# Shaping a nanobody interface on an ArsR family regulator

How does a binder cover a patch of exposed leucines while also accommodating the charged side chains around it? That is the problem posed by this site on an ArsR family transcriptional regulator from Chloroflexota, and the binder facing it is a nanobody (VHH).

Target sequence: MPIYEYRQVNMRDLIKVFKALSDENRLRILNLLLLRECCVCEVVQVLGISQTRVSRSLSQLYDAGLLDRRSEGLWNIYTLSSHLTDDYRNLIVKAVEQALSNNPIAVNDRKQLAQSKRLCPSAAGIKAAQFNPANSSCS

Starting nanobody: QLQLVESGGGLVQAGGSLRLSCTASGSQRAYGWFRQGPGKEREFVAVISSLSGDTYYVDSVKGRFTISRDNAKNTLYLQMNSLKSEDTAVYYCAAGRYVLGDDWDYWGKGTRVTVSS

A model of the two together, with the target as the first chain:
């Protein structure tokens, strides 16, 4: 069986996805979440814009069905949606990933995330073998 | 279910080179090499994104190790140069969703690398 199933696409939902991606900061946020899950503070650390703007941008991507969100203690952790695997939105996300692979802003953002300190727990917790075994609080 | 099979481990003298291979039965977004030395926890060595080709290394191997991938053969490589005794470990191939993620979904059985002085 193919990995992807064909689904009827609601025109309104498709428009919502493109509107969510029609913004530089939201494209930069998606670029980061392709590398790993992040909390709001980790996104702020890389983008350098206000927590309020990051939180709003994450909510817009979430409302478009591109992200999942979970709470761990005081943190809200964002990931790529688990539903993308068999959804047309995965093809859109892959196109964005490929288009941004050599974009100077996106390349620098990925480097900064890889070098940054982890500010919140991951799904598996923080392990000794991680790139950045830093401890800091984030809410 | 994705299967990962490592090969290429062995005994090598310090200063020598070795190339590890890992064949995957399917595709994932991220691939990596991890290692576990005697009495130590498993640690990150090198990771690569399958689409962007971005690579990330632990500081202790930068400039000596190179991760690469052949997308057509679904094969991951680790070229290890200027080997040191502290590189002695069982090396594991891993695959997952996130190149910088903490939780990797698929693991090989490992291949042993012994560096003698």
């Amino acid at each position: 069986m193919p990995i992807y199933e064909y689904r009827q696409v609601n025109m309104r939902d498709l428009i919502k996805v493109f509107k969510a991606l029609s913004d530089e900061n939201r494209l930069r946020i998606l670029n980061l979440l392709l590398l790993r899950e992040c909390c709001v503070c980790e996104v702020v650390q890389v983008l350098g814009i206000s927590q309020t703007r990051v939180s709003r941008s994450l909510s817009q991507l979430y409302d478009a069905g591109l992200l999942d969100r979970r709470s761990e203690g005081l943190w809200n952790i964002y990931t790529l949606s688990s539903h993308l695997t068999d959804d047309y939105r995965n093809l859109i996300v892959k196109a964005v990933e490929q288009a941004l692979s050599n974009n100077p802003i996106a390349v620098n953002d990925r480097k900064q995330l890889a070098q940054s300190k982890r500010l919140c727990p991951s799904a598996a917790g923080i392990k000794a073998a991680q790139f950045n075994p830093a401890n800091s609080s984030c809410s | 279910q994705l299967q990962l099979v490592e090969s290429g481990g062995g005994l090598v003298q310090a200063g020598g080179s070795l190339r590890l291979s890992c064949t995957a039965s399917g595709s994932q977004r991220a691939y990596g090499w991890f290692r576990q030395g005697p009495g130590k926890e498993r640690e990150f060595v090198a990771v690569i994104s399958s689409l962007s080709g971005d690579t990330y290394y632990v500081d202790s191997v930068k400039g000596r190790f190179t991760i690469s991938r052949d997308n057509a053969k679904n094969t991951l490589y680790l070229q290890m140069n200027s080997l040191k005794s502290e590189d002695t470990a069982v090396y594991y191939c891993a695959a997952g969703r996130y190149v910088l993620g903490d939780d990797w979904d698929y693991w090989g059985k490992g291949t042993r690398v012994t560096v003698s002085s």

All structures and binding outcomes here are computed predictions, and none has been measured. Residues are numbered sequentially along each chain, without an antibody numbering scheme. Every change is made to the binder, and each design is built from and compared with the baseline, the best design so far.

## The CDR3 loop and the leucine patch

R97L/L100Y is predicted to be very harmful. In the starting baseline, binder R97 hydrogen-bonds to the backbone of target L80 and S81. Binder L100 shares a backbone hydrogen bond with target L35 and rests against target L35, R36, L113 and A114. Leucine cannot make arginine's side-chain hydrogen bonds, and tyrosine may be too large for the space at position 100. The variant has no reliable modelled pose, so both explanations are inferences.

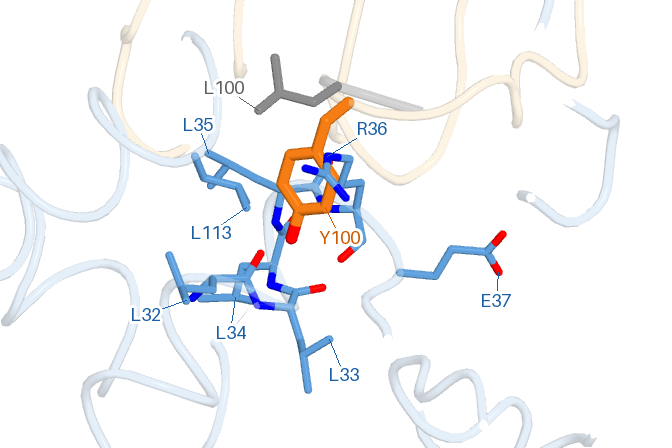
L100Y, overlaid on the baseline pose near target L35, R36 and L113, with the old side chain gray, the new one orange and target residues blue. The close-ups each come from a single predicted structure, whose polar contacts are dashed; a bond that most other predictions lack is treated as absent in the text.

With L51I/Y98D, predicted binding is much weaker. Binder L51 originally lies against target E97, while binder Y98 covers target L34, L35, R36 and L80 and hydrogen-bonds to the L80 backbone. The new complex cannot be placed with confidence. Putting a small, charged aspartate on that greasy surface seems the likelier cause, though the isoleucine may contribute.

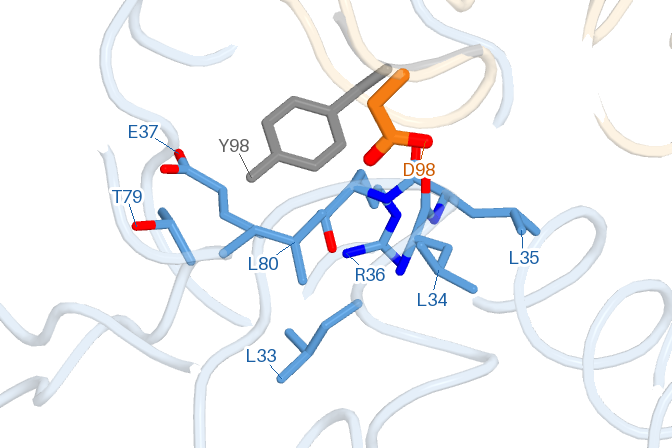
Y98D, superimposed on the baseline pose beside target L34, L35, R36 and L80.

Y98F/L100G is predicted to be severely damaging, and it yields no dependable pose. Phenylalanine keeps the ring that covers the target leucines but lacks the hydroxyl. Glycine removes the side chain that reaches target L113 and A114 and makes the loop more flexible. Either loss could matter, so this design does not show whether phenylalanine alone would serve.

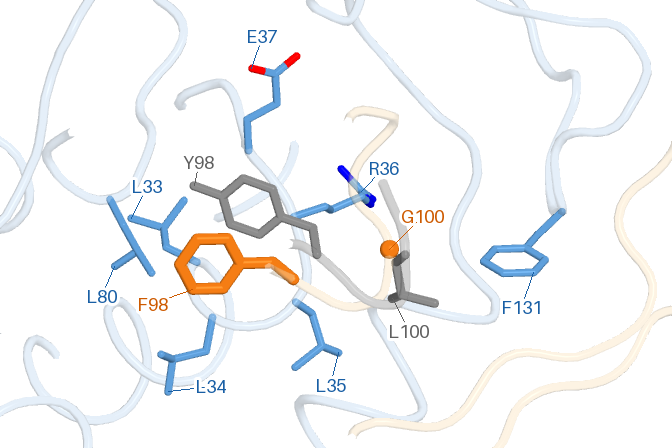
Y98F/L100G, overlaid on the baseline pose with target L34, L35, R36 and L80.

Predicted affinity decreases sharply with R29E/L100F. Binder R29 starts with a salt bridge to target E97, so glutamate would bring like charges together. Phenylalanine also puts a rigid ring where binder L100 fits between target L35 and L113. Repulsion and crowding are both plausible, but the variant's placement is too uncertain to separate them.

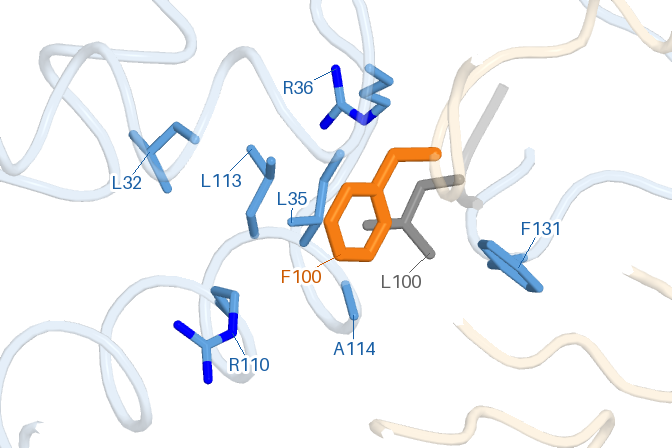
L100F, laid over the baseline pose among target L35, R36, L113 and A114.

R97I/G101E is far inferior by the score, with no trustworthy pose. Isoleucine cannot replace the hydrogen bonds from binder R97 to the target backbone. Binder G101 only grazes target L35 and R36, but glutamate adds bulk and charge there and may restrict how the loop turns.

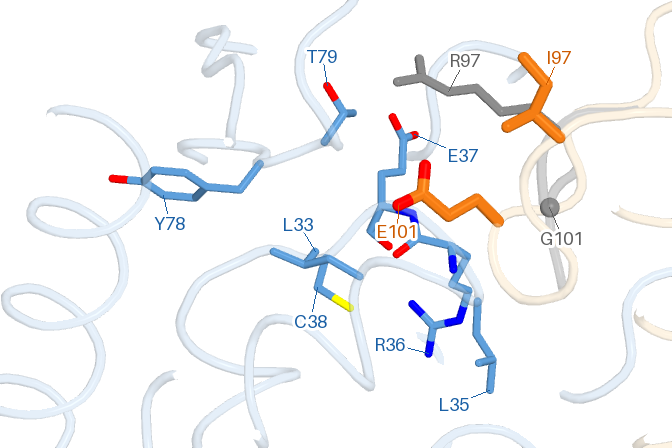
R97I/G101E, overlaid on the baseline pose near target L35, R36, E37 and T79.

R97I/L100W is predicted to be strongly harmful. It removes the arginine that bonds to target L80 and S81 and asks the space beside target L35 to accept tryptophan, the largest side chain. The new contacts cannot be modelled reliably.

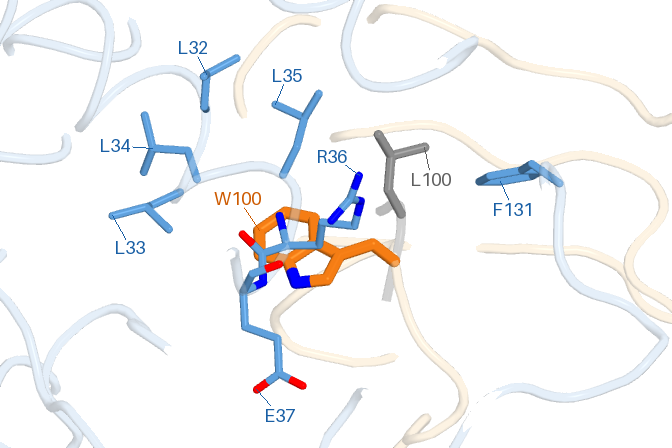
L100W, superimposed on the baseline pose beside target L34, L35, R36 and F131.

For S52R/L100W, predicted binding is far weaker, and the pose is again uncertain. Binder S52 only brushes target S101, so little direct contact is at stake, although a long, charged arginine could disturb its neighbors. Tryptophan at binder position 100 is shared with the previous design, which makes it a suspect without isolating it.

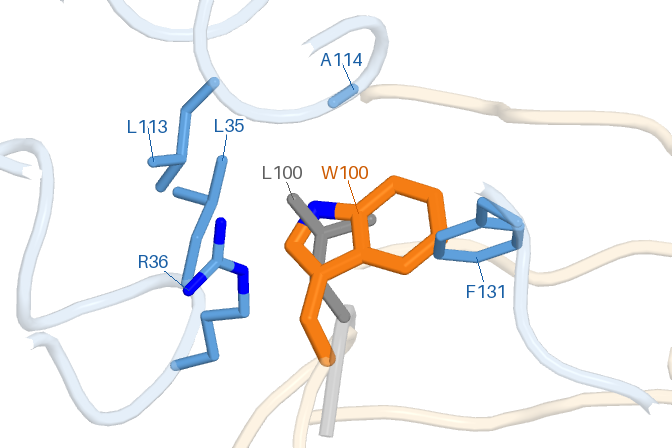
L100W, laid over the baseline pose with target L35, R36, L113 and A114.

## The flanks around target E97, R110 and A124

S49N/D103N is predicted to be very damaging, so the starting nanobody remains the baseline. Binder S49 makes only glancing contact with target E97, and binder D103 rests on target A124. No convincing pose emerges, and these modest contacts do not explain so large a loss.

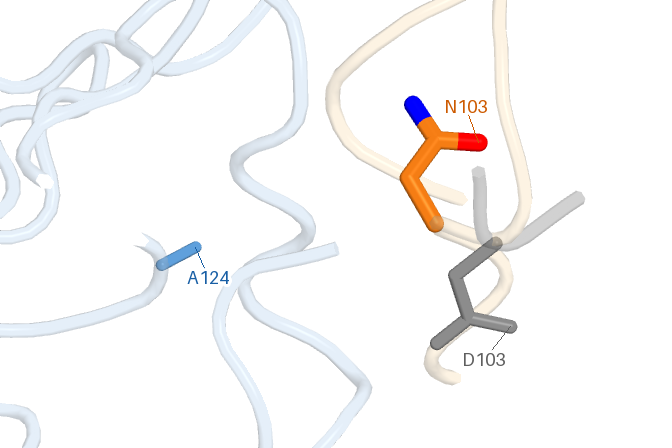
D103N beside target A124.

L51T/D54I is predicted to be helpful and becomes the baseline. Where leucine simply leaned on target E97, binder T51 makes a hydrogen bond, and binder S52 now settles against that glutamate too. Binder I54 trades a salt bridge with target R110 for packing on the same residue. Exposed salt bridges compete with water, and arginine's carbon chain offers a nonpolar surface, which may explain why the trade is affordable. Neither change can claim the gain alone.

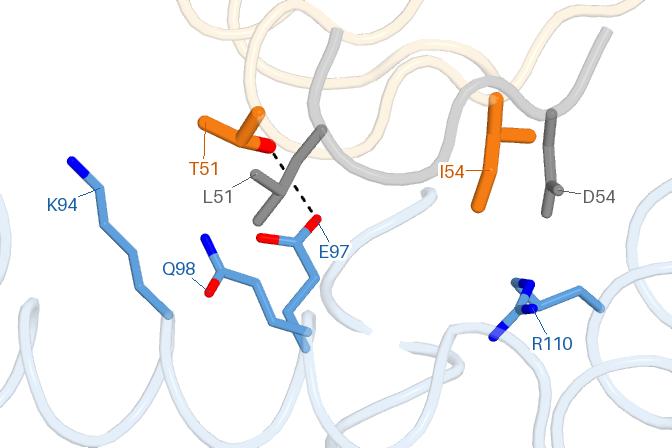
L51T/D54I with target K94, E97, Q98 and R110.

Predicted affinity decreases with I54L/V99I, and the pair is not kept. Binder position 54 still contacts target R110, and position 99 still contacts target L35, but binder L100 loses its packing on target L113. The altered shapes may nudge the loop out of place, a reminder that conservative changes can cost a neighbor its contact.

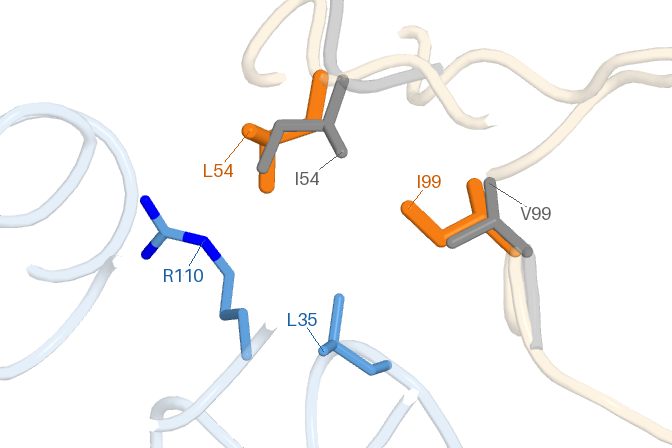
I54L/V99I with target R110 and L35.

S49M/G101S is predicted to be advantageous and joins L51T/D54I in the baseline. Serine at binder position 49 hardly reached target E97, whereas methionine lies against target L34, L35 and E97. Its long, flexible, nonpolar chain plausibly extends coverage of the leucine patch. Binder S101 only skims target L35, so methionine is the likelier contributor, though an effect of serine on loop shape remains possible.

The surrounding contacts shift too. Binder R29 gains packing on target L80 and a hydrogen bond to target N90, while binder T51 meets target K94 and loses its hydrogen bond to target E97.

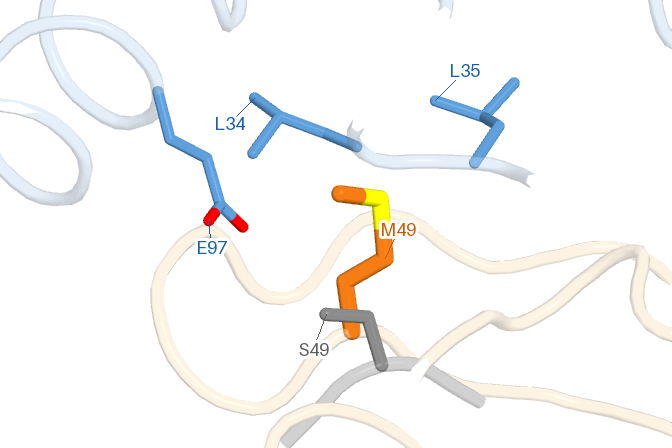
S49M with target L34, L35 and E97.

## The CDR2 loop and the helix bearing target K94

T51F/V99L is markedly inferior by the score. Binder F51 keeps threonine's contacts with target K94 and E97, and binder L99 stays on target L35, adding a backbone hydrogen bond. However, binder M49 loses target L35 and E97, and binder Y98 loses target L34. The larger side chains may lever the binder away from the leucine patch, at a cost that the hydrogen bond does not repay.

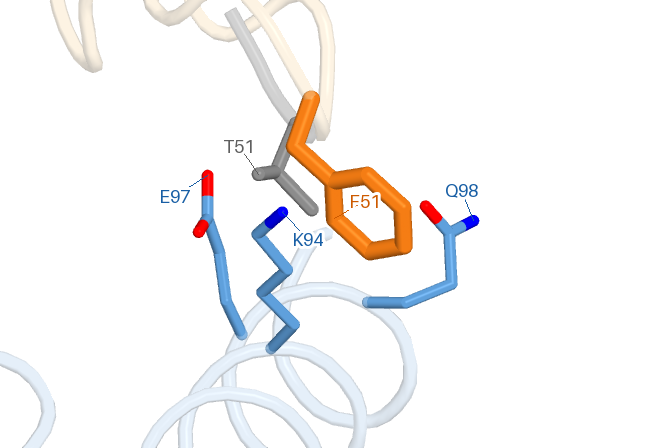
T51F beside target K94, E97 and Q98.

T51E/D102G is predicted to be highly harmful, leaving no credible pose. Glutamate at binder position 51 could pair with target K94, but it would also sit near the negative charge of target E97. Glycine meanwhile abolishes the salt bridge from binder D102 to target R118, offering no side chain in exchange.

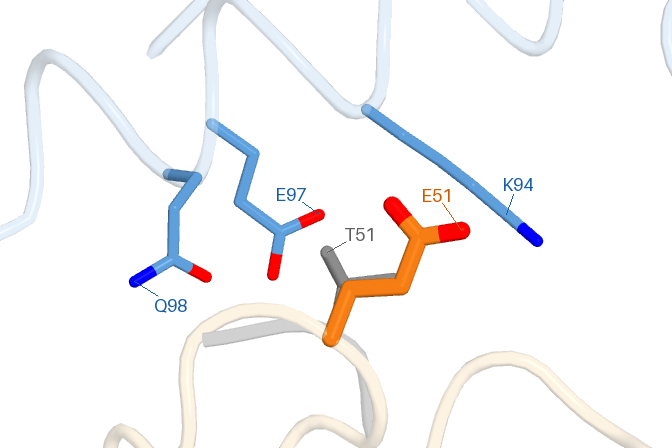
T51E, overlaid on the baseline pose near target K94, E97 and Q98.

With T51Y/S52Y, predicted binding is much weaker. In the baseline, binder S52 holds target E97 through both backbone and side-chain hydrogen bonds. Binder Y52 gives these up, instead bonding to the backbone of target K94 and lying against target E97 and Q98. Binder Y51 keeps target K94 but loses E97, and binder I54 loses target S101. The rings probably prevent a close fit against the helix.

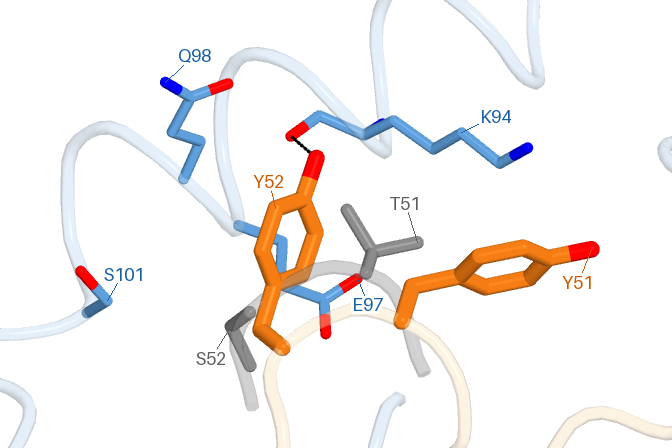
T51Y/S52Y with target K94, E97, Q98 and S101.

Predicted affinity decreases steeply with S52D/R97N. Aspartate puts a negative charge where binder S52 bonds to target E97, and asparagine may be too short to reach the target L80 backbone as binder R97 does. With no reliable new pose, both readings rest on the baseline contacts.

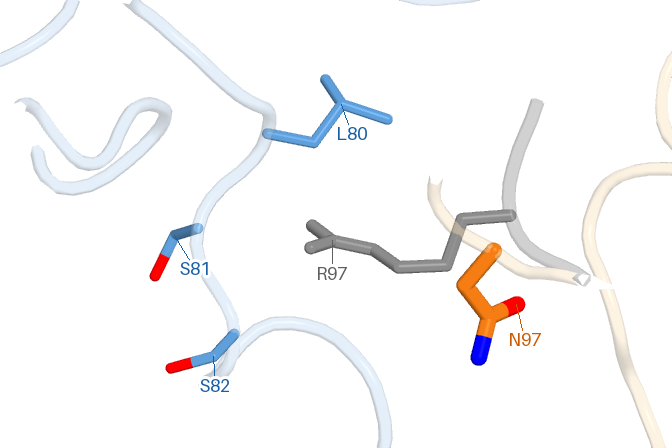
R97N, superimposed on the baseline pose beside target L80, S81 and S82.

T51L/D103N is predicted to be tolerated, scoring about the same, and the baseline stays. Binder L51 retains contact with target K94 and E97, and binder N103 with target A124, though binder R29 slips off target L80. This hints that S49N drove the earlier loss with S49N/D103N, and that D54I mattered in the gain with L51T/D54I. Both inferences are tentative because the surrounding sequence now differs.

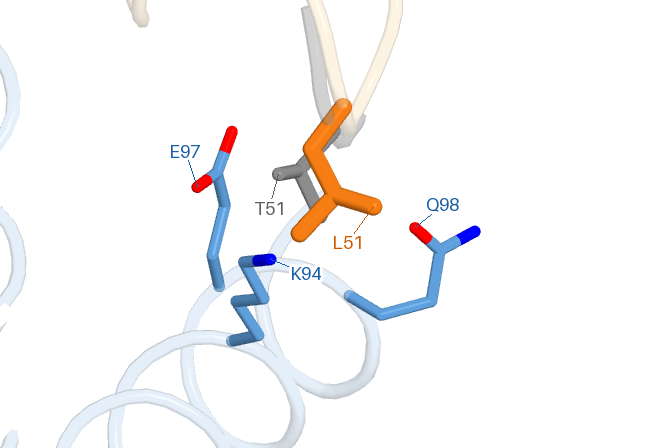
T51L beside target K94, E97 and Q98.

## The whole interface

The best design carries S49M/L51T/D54I/G101S, and its predicted binding is far stronger than that of the start, with a confidently modelled interface.

Final nanobody: QLQLVESGGGLVQAGGSLRLSCTASGSQRAYGWFRQGPGKEREFVAVIMSTSGITYYVDSVKGRFTISRDNAKNTLYLQMNSLKSEDTAVYYCAAGRYVLSDDWDYWGKGTRVTVSS

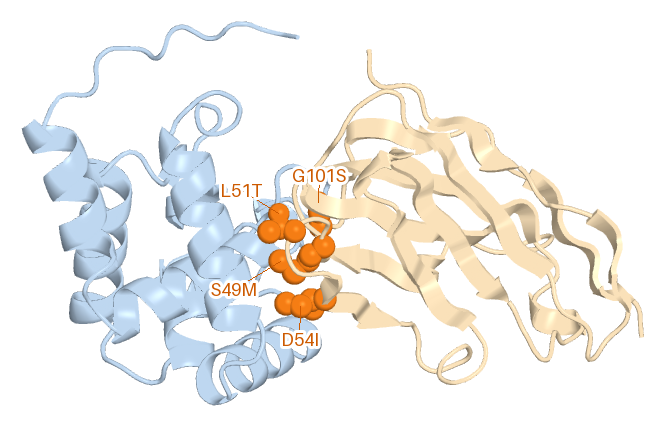
The final complex, with the target pale blue, the binder pale orange and the side chains that differ from the start as orange spheres.

The predictions favor covering the target's leucine patch with binder Y98, V99 and L100, supplemented by a flexible nonpolar side chain such as methionine at position 49. Around that core, they favor keeping the polar links from binder R97 to the target L80 backbone, binder S52 to target E97, binder R29 to target N90 and binder D102 to target R118. Isoleucine suits binder position 54 against target R110, threonine or leucine fits position 51, and aspartate or asparagine appears acceptable at position 103.

The predictions disfavor designs that put aromatic rings at binder positions 51, 52 or 100, enlarge V99, strip the side chain from L100 or D102, replace R97 or Y98, or bring negative charge near target E97. Because every change comes paired with another, these preferences are firmest where the pattern recurs, as it does for keeping binder R97 and L100.